Researcher: An isoleucine on one of the target's strands offers a greasy foothold close to a helix and an acidic loop. The target is a bacterial protein containing a GreA/GreB transcription elongation factor C-terminal domain, and the binder is a nanobody.

Target: MDKRKVVERIQEYLAAELKAASTSSSPDAEQAAAELSRLQLMYRFLPIRELGAEDVVCPAALVELQFGAARAFYFIAPQGGGLITEVDGHPVQVLTPRSPIGEALMGRRVGDRVQVQTRGGVREYMVLSIR

Starting nanobody: QVQLQESGGGLVQPGGSLRLSCAASGSIDAFNLVGWYRQAPGKQREQVATIYRKFAPLYADSVKGRFTISRDNAKNTVYLQMNSLKPEDTAVYYCNAIWIDDDGVVEVSWGQGTQVTVSS

Here is the predicted structure of the unmutated complex.
Amino acid sequence: MDKRKVVERIQEYLAAELKAASTSSSPDAEQAAAELSRLQLMYRFLPIRELGAEDVVCPAALVELQFGAARAFYFIAPQGGGLITEVDGHPVQVLTPRSPIGEALMGRRVGDRVQVQTRGGVREYMVLSIR
Amino acid sequence: QVQLQESGGGLVQPGGSLRLSCAASGSIDAFNLVGWYRQAPGKQREQVATIYRKFAPLYADSVKGRFTISRDNAKNTVYLQMNSLKPEDTAVYYCNAIWIDDDGVVEVSWGQGTQVTVSS
């Protein structure tokens, strides 16, 4: 999973979403377009640096988590969130530091176990990689 | 849990057309992403066309203007209309769906694939 491709796919989906919103005249479409424009600007100037095993989870990190037998990828966006993107059909969920999972992950290191309360109960994730 | 079934592949001459179908066992309004991917022999799987929720679709540059992704919510089916087919379009085509389940976990499902061969 390449972090630069993840950011590129996010920007591609935001651009398509903005184009769709800008062809509508509803008040909901106007509000959505303003939000999307703000997010596009954020991603345009977002510093992307490579992270490794010595780093902690921080904004602009791509985090690989293990939940049971499954693996999941999360991109920690400074703002926005609630978005799913993909690279070659592999999903990446976009979260913010303020989301329940984001709050649990911030400052964690590779190998840390993190517990998050969900509607289905408490889930334990393990941080497999930070990029 | 969610099953995807592709159909509509086959052998076609260059310049011809095919329409692929992907029938989903779940409601396509519930999927965050649906799309078509392809894999030619000896190559990595690549994105062909995707729809994020109800927004404008995204296409690979190599298929823009020739391929159209669409969906029929009543039939829970995603289509790929392929026009002006070229030999380089020869691949196994897979449909894919991505969603968040009731527990908030991101899930992905792939179809089994349908062969498209463009050859004289």
């Amino acid at each position: 999973m390449d972090k630069r491709k993840v950011v590129e796919r996010i920007q591609e989906y935001l651009a398509a979403e903005l184009k769709a919103a800008s062809t509508s005249s509803s008040p909901d479409a106007e509000q959505a377009a303003a939000e999307l424009s703000r997010l596009q600007l954020m991603y345009r100037f977002l510093p992307i640096r490579e992270l490794g095993a010595e780093d902690v989870v921080c904004p602009a990190a791509l985090v690989e988590l293990q939940f049971g037998a499954a693996r999941a990828f999360y991109f920690i966006a400074p703002q926005g969130g609630g978005l799913i993107t993909e690279v070659d059909g592999h999903p990446v969920q976009v979260l913010t530091p303020r989301s329940p999972i984001g709050e649990a992950l911030m400052g964690r290191r590779v190998g840390d176990r993190v517990q998050v309360q969900t509607r289905g109960g408490v889930r334990e994730y393990m941080v497999l990689s930070i990029r | 849990q969610v099953q995807l079934q592709e159909s509509g592949g086959g052998l076609v001459q260059p310049g011809g057309s095919l329409r692929l179908s992907c029938a989903a066992s779940g409601s396509i309004d519930a999927f965050n992403l649906v799309g078509w991917y392809r894999q030619a022999p000896g190559k990595q799987r690549e994105q062909v066309a995707t729809i994020y929720r109800k927004f404008a679709p995204l296409y690979a540059d190599s298929v823009k203007g020739r391929f159209t992704i669409s969906r029929d919510n009543a039939k829970n089916t995603v289509y790929l209309q392929m026009n002006s087919l070229k030999p380089e379009d020869t691949a196994v085509y897979y449909c894919n769906a991505i969603w968040i389940d009731d527990d908030g976990v991101v899930e992905v499902s792939w179809g089994q694939g349908t062969q498209v061969t463009v050859s004289s």

How do they meet?

Modeller: The structures and all effects on binding are computational predictions, not experimental measurements. With each chain numbered sequentially, that isoleucine is the target's I84. The binder's CDR1 and CDR3 cover it and neighbouring strand residues, CDR2 meets the helix carrying Y13, and the framework reaches the loop at D88 and G89.

Researcher: Trial 1 changes the binder's CDR3: I to N at position 98 and V to G at position 106. What happens?

Modeller: It ranks far lower than the start, our baseline. Binder I98 and V106 both rest on target P91, and the variant has no reliable placement. Stripping nonpolar surface from this patch is a plausible cause.

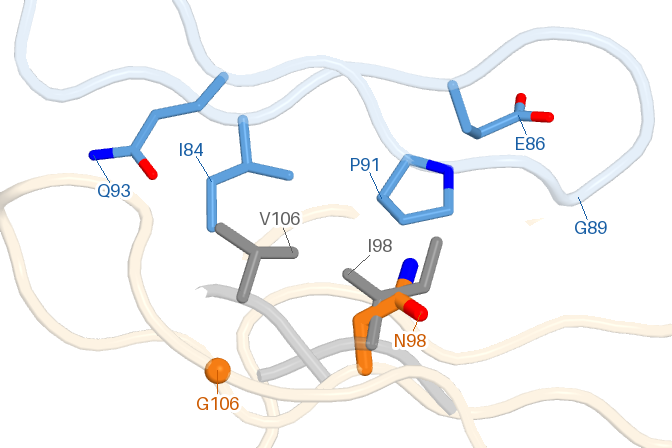
I98N and V106G laid onto the earlier pose near target I84, E86 and P91, with old side chains gray, new ones orange and target residues blue. These views use one predicted model apiece and draw its polar contacts as dashes; only those that persist from model to model count as bonds in the text.

Researcher: Trial 2 has F to G at position 55, in CDR2, and E to V at position 107, in CDR3.

Modeller: Predicted binding is improved, so both substitutions enter the baseline. Binder F55 lies against target E17, which glycine only grazes, and neither residue at 107 makes steady contact. Binder Y52 gains a hydrogen bond to target T85, while those to target R9 and Y13 disappear. Removing the ring may let CDR2 resettle, but neither substitution is isolated.

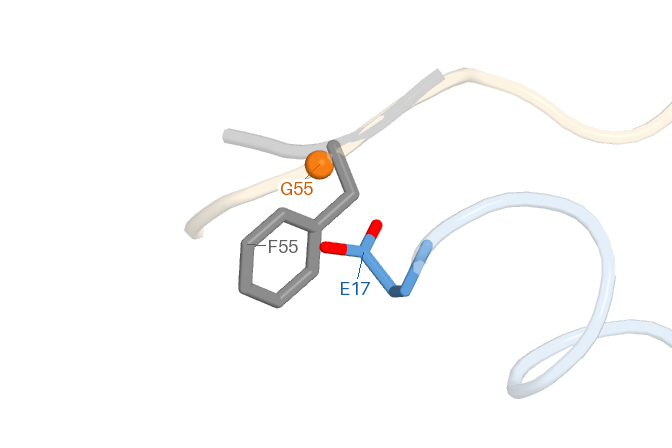
F55G beside target E17.

Researcher: What about trial 3, L to E at position 58 in CDR2 with I to F at position 100?

Modeller: It is expected to be a much weaker binder. Binder L58 leans on target E12 and I100 on target I84; the variant's pose is uncertain. Glutamate beside E12 could bring charge repulsion, though the new ring may also contribute.

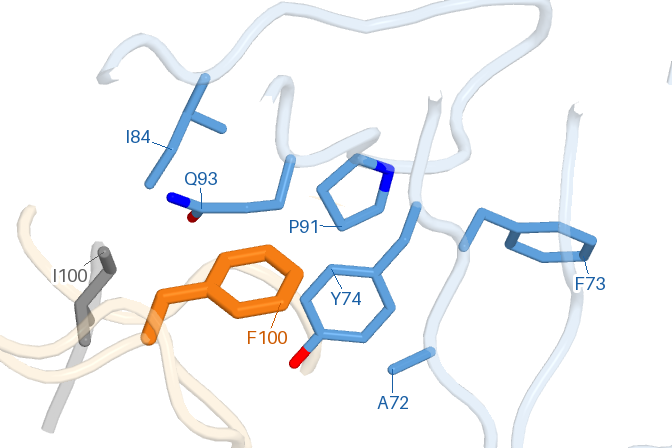
I100F near target Y74, I84, P91 and Q93.

Researcher: Trial 4 pairs G to E at position 55 with I to T at position 98.

Modeller: The predicted effect is strongly negative. The nanobody docks differently, with T98 on target I84, away from I98's partners E86 and P91. Binder E55 forms a salt bridge with target R9 but also approaches the acidic E12 and E86, which may offset it.

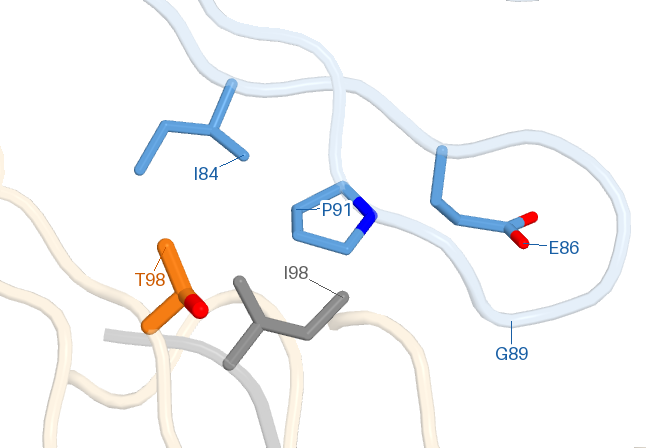
I98T with target I84, E86, G89 and P91.

Researcher: And trial 5, K to Y at position 54 with G to R at position 104?

Modeller: Predicted binding is greatly reduced. Binder position 54 only brushes target E17 either way, and 104 has no steady partner before or after. The contacts don't explain the drop.

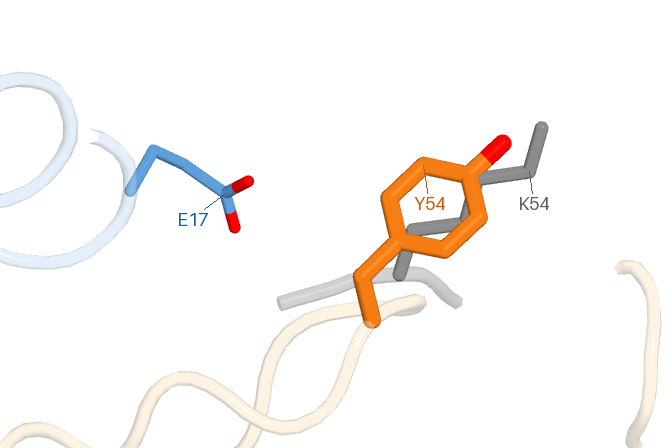
K54Y beside target E17.

Researcher: Trial 6 takes Y to H at position 52 and L to N at position 58.

Modeller: This ranks lower. Histidine still touches target Y13, but trades tyrosine's hydrogen bond to T85 for one to the I84 backbone. Asparagine hydrogen-bonds to target E12 where leucine packs, and binder L33 leaves I84. The new polar contacts apparently don't repay what is lost.

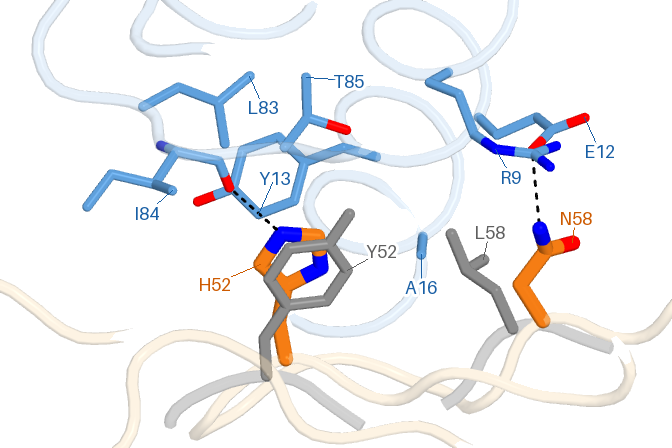
Y52H and L58N among target E12, Y13, I84 and T85.

Researcher: How does trial 7 fare, with I to Y at position 100 and D to Q at position 103?

Modeller: Predicted binding is essentially unchanged, and the baseline stays. Tyrosine covers target I84 as isoleucine does, so a ring can fit there, and position 103 still just skims target R123. Contacts with target Y13 return as the hydrogen bond to T85 goes, perhaps an even trade.

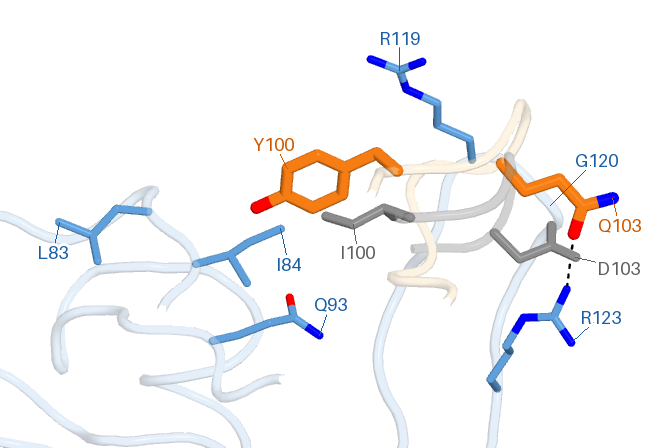
I100Y and D103Q near target I84, Q93 and R123.

Researcher: Trial 8 puts in two tyrosines: I to Y at position 98 and D to Y at position 103.

Modeller: The variant ranks far lower. Binder Y98 keeps target E86 and P91, and Y103 settles against target G120 and R123. However, binder L33 loses target I84, and binder Y37 loses D88 and G89. Extra bulk may be prying the central interface apart.

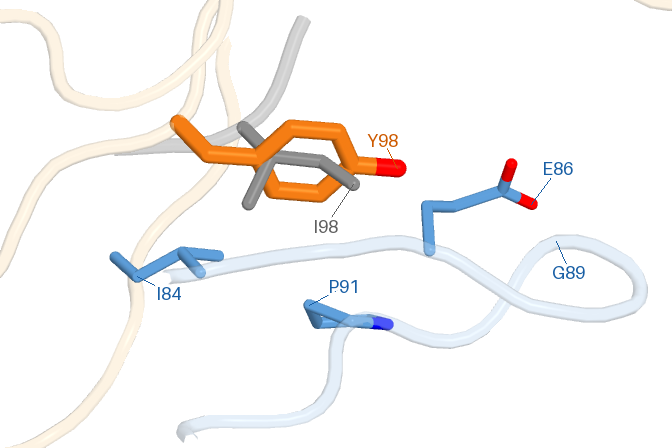
I98Y with target I84, E86, G89 and P91.

Researcher: Trial 9 has P to T at position 57 and V to A at position 106.

Modeller: The predicted effect is positive, and the baseline takes both. Threonine grazes target A16, where proline has no steady contact. Alanine keeps valine's partners, target P91 and Q93, while binder I100 and the G104 backbone now reach Q93 too. A smaller side chain may let CDR3 sit closer, though T57 could share the credit.

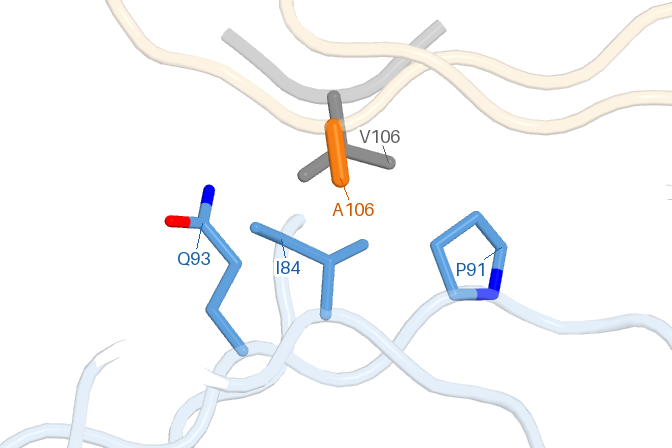
V106A beside target I84, P91 and Q93.

Researcher: What of trial 10, Y to F at position 52 and L to K at position 58?

Modeller: It is expected to be a weaker binder. Lacking the hydroxyl, F52 keeps target Y13 but loses L83 and T85, hydrogen bond included. Binder K58 forms salt bridges with target E12 and E86, yet sits near the positive R9, so this mixed-charge surface may give little net reward.

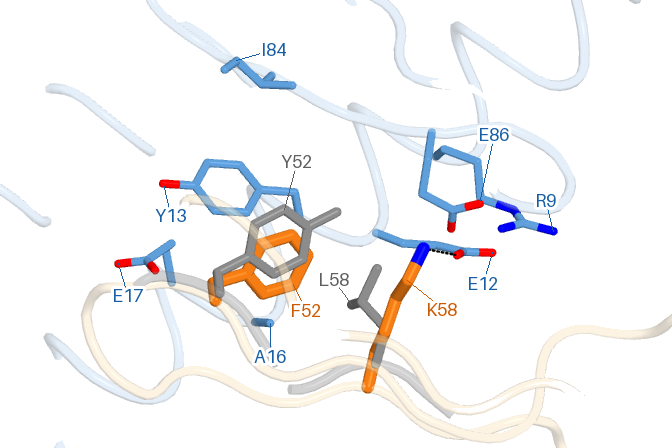
Y52F and L58K near target R9, E12, Y13 and E86.

Researcher: Trial 11 is T to I at position 57 with L to F at position 58.

Modeller: Predicted binding is reduced. The new residues keep the old partners, target A16 and E12. Binder L33 slips off target I84, and binder Y37 replaces N96 in hydrogen-bonding the target's G89 backbone. The larger side chains may shift the fit.

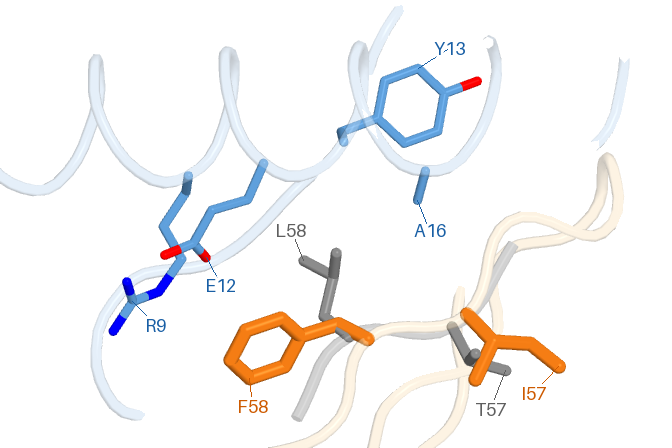
T57I and L58F near target R9, E12, Y13 and A16.

Researcher: And trial 12, N to G at position 96 with D to E at position 103?

Modeller: It ranks about level, leaving the baseline in place. Glycine gives up the hydrogen bond to target G89, and glutamate lies against target F67 and R123 without aspartate's salt bridge to R123. Binder Q47 gains a backbone hydrogen bond to target D88, while some packing on I84, P91 and Q93 goes. Neither lost polar link seems essential.

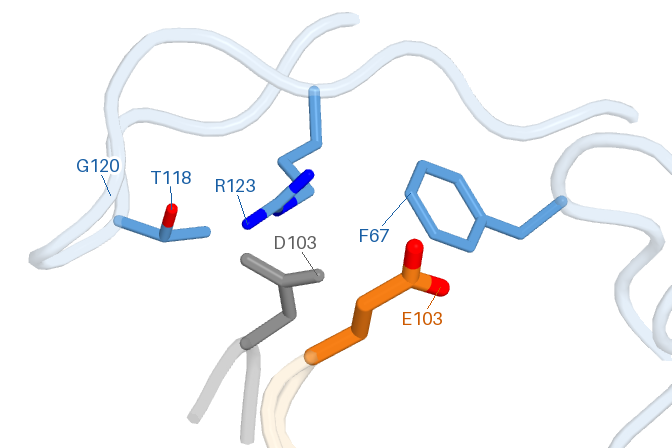
D103E near target F67, T118, G120 and R123.

Researcher: Trial 13 brings D to W at position 103 and A to F at position 106.

Modeller: The predicted effect is negative. Tryptophan replaces the salt bridge to target R123 with packing, and phenylalanine adds target A72 and I84 to alanine's contacts. Meanwhile binder L33, N96 and I100 lose target I84, G89 and Q93 respectively. The rings seem to gain contact at their neighbours' expense.

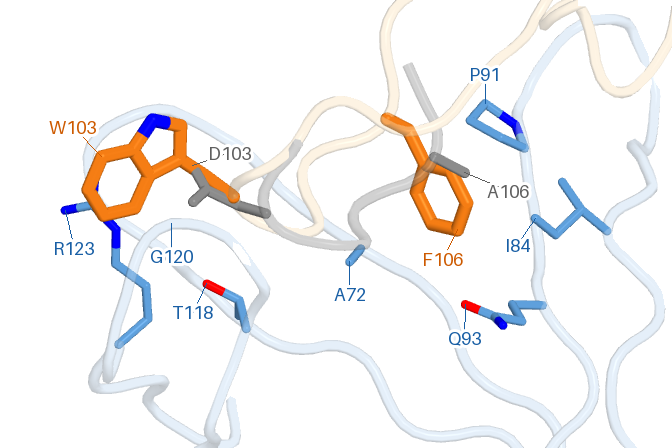
D103W and A106F near target A72, I84, P91, Q93 and R123.

Researcher: Trial 14 has I to L at position 98 and G to I at position 104.

Modeller: Predicted binding is sharply reduced. No dependable pose emerges to compare with I98 on target E86 and P91, or G104's backbone bond to target Q93. Isoleucine's branching may matter at 98, or glycine's flexibility at 104.

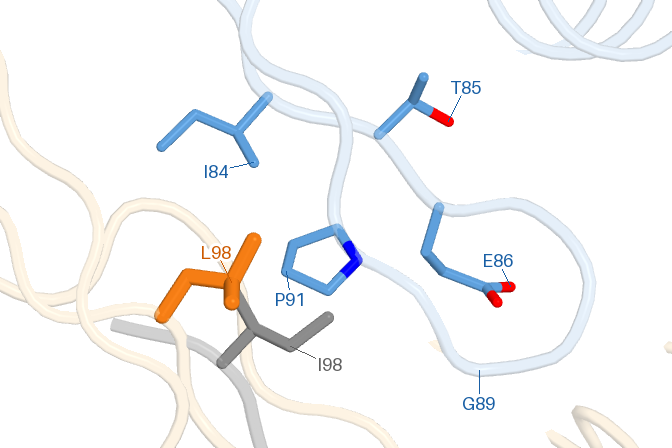
I98L near target I84, E86 and P91.

Researcher: Trial 15 combines L to K at position 58 with A to Y at position 106.

Modeller: It ranks far lower. Binder L58 sits on target E12 and A106 on P91 and Q93, but the variant cannot be placed with confidence. Lysine at 58 and a ring at 106 each appear in earlier setbacks, so either could contribute.

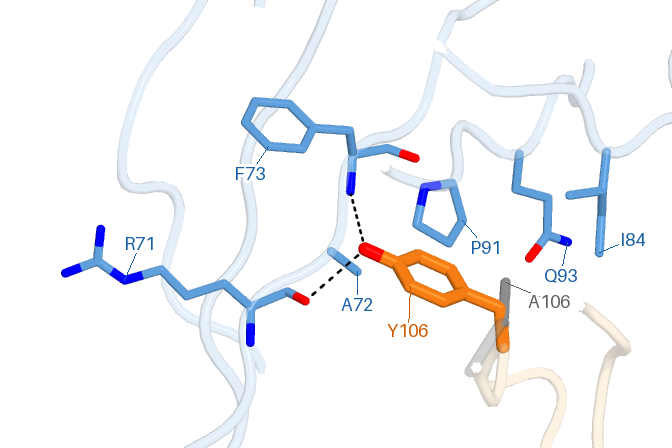
A106Y near target A72, I84, P91 and Q93.

Researcher: Which design comes out best?

Modeller: The one from trial 9, carrying G55, T57, A106 and V107. It ranks far higher than the start, with a confidently predicted interface.

Its sequence: QVQLQESGGGLVQPGGSLRLSCAASGSIDAFNLVGWYRQAPGKQREQVATIYRKGATLYADSVKGRFTISRDNAKNTVYLQMNSLKPEDTAVYYCNAIWIDDDGVAVVSWGQGTQVTVSS

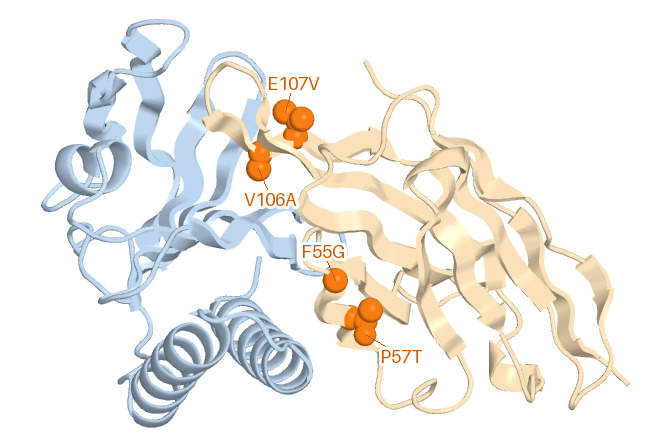
The final complex, target pale blue and binder pale orange, with side chains that differ from the start as orange spheres.

Researcher: So what does this target want?

Modeller: The predictions favor compact nonpolar packing on its strands: binder L33 and I100 on target I84, I98 on E86 and P91, and a small alanine at 106 against P91 and Q93. Toward the helix, they favor tyrosine at 52, bridging target Y13 and T85, leucine at 58 against E12, and glycine at 55. Framework Y37 and W110 hold the target's loop around G89.

They argue against replacing binder I98 or L58, putting rings at 106, or adding bulk at 104. Position 103 tolerates glutamine or glutamate, whereas both aromatic variants rank lower. Since substitutions always come in pairs here, each single-position preference remains an inference.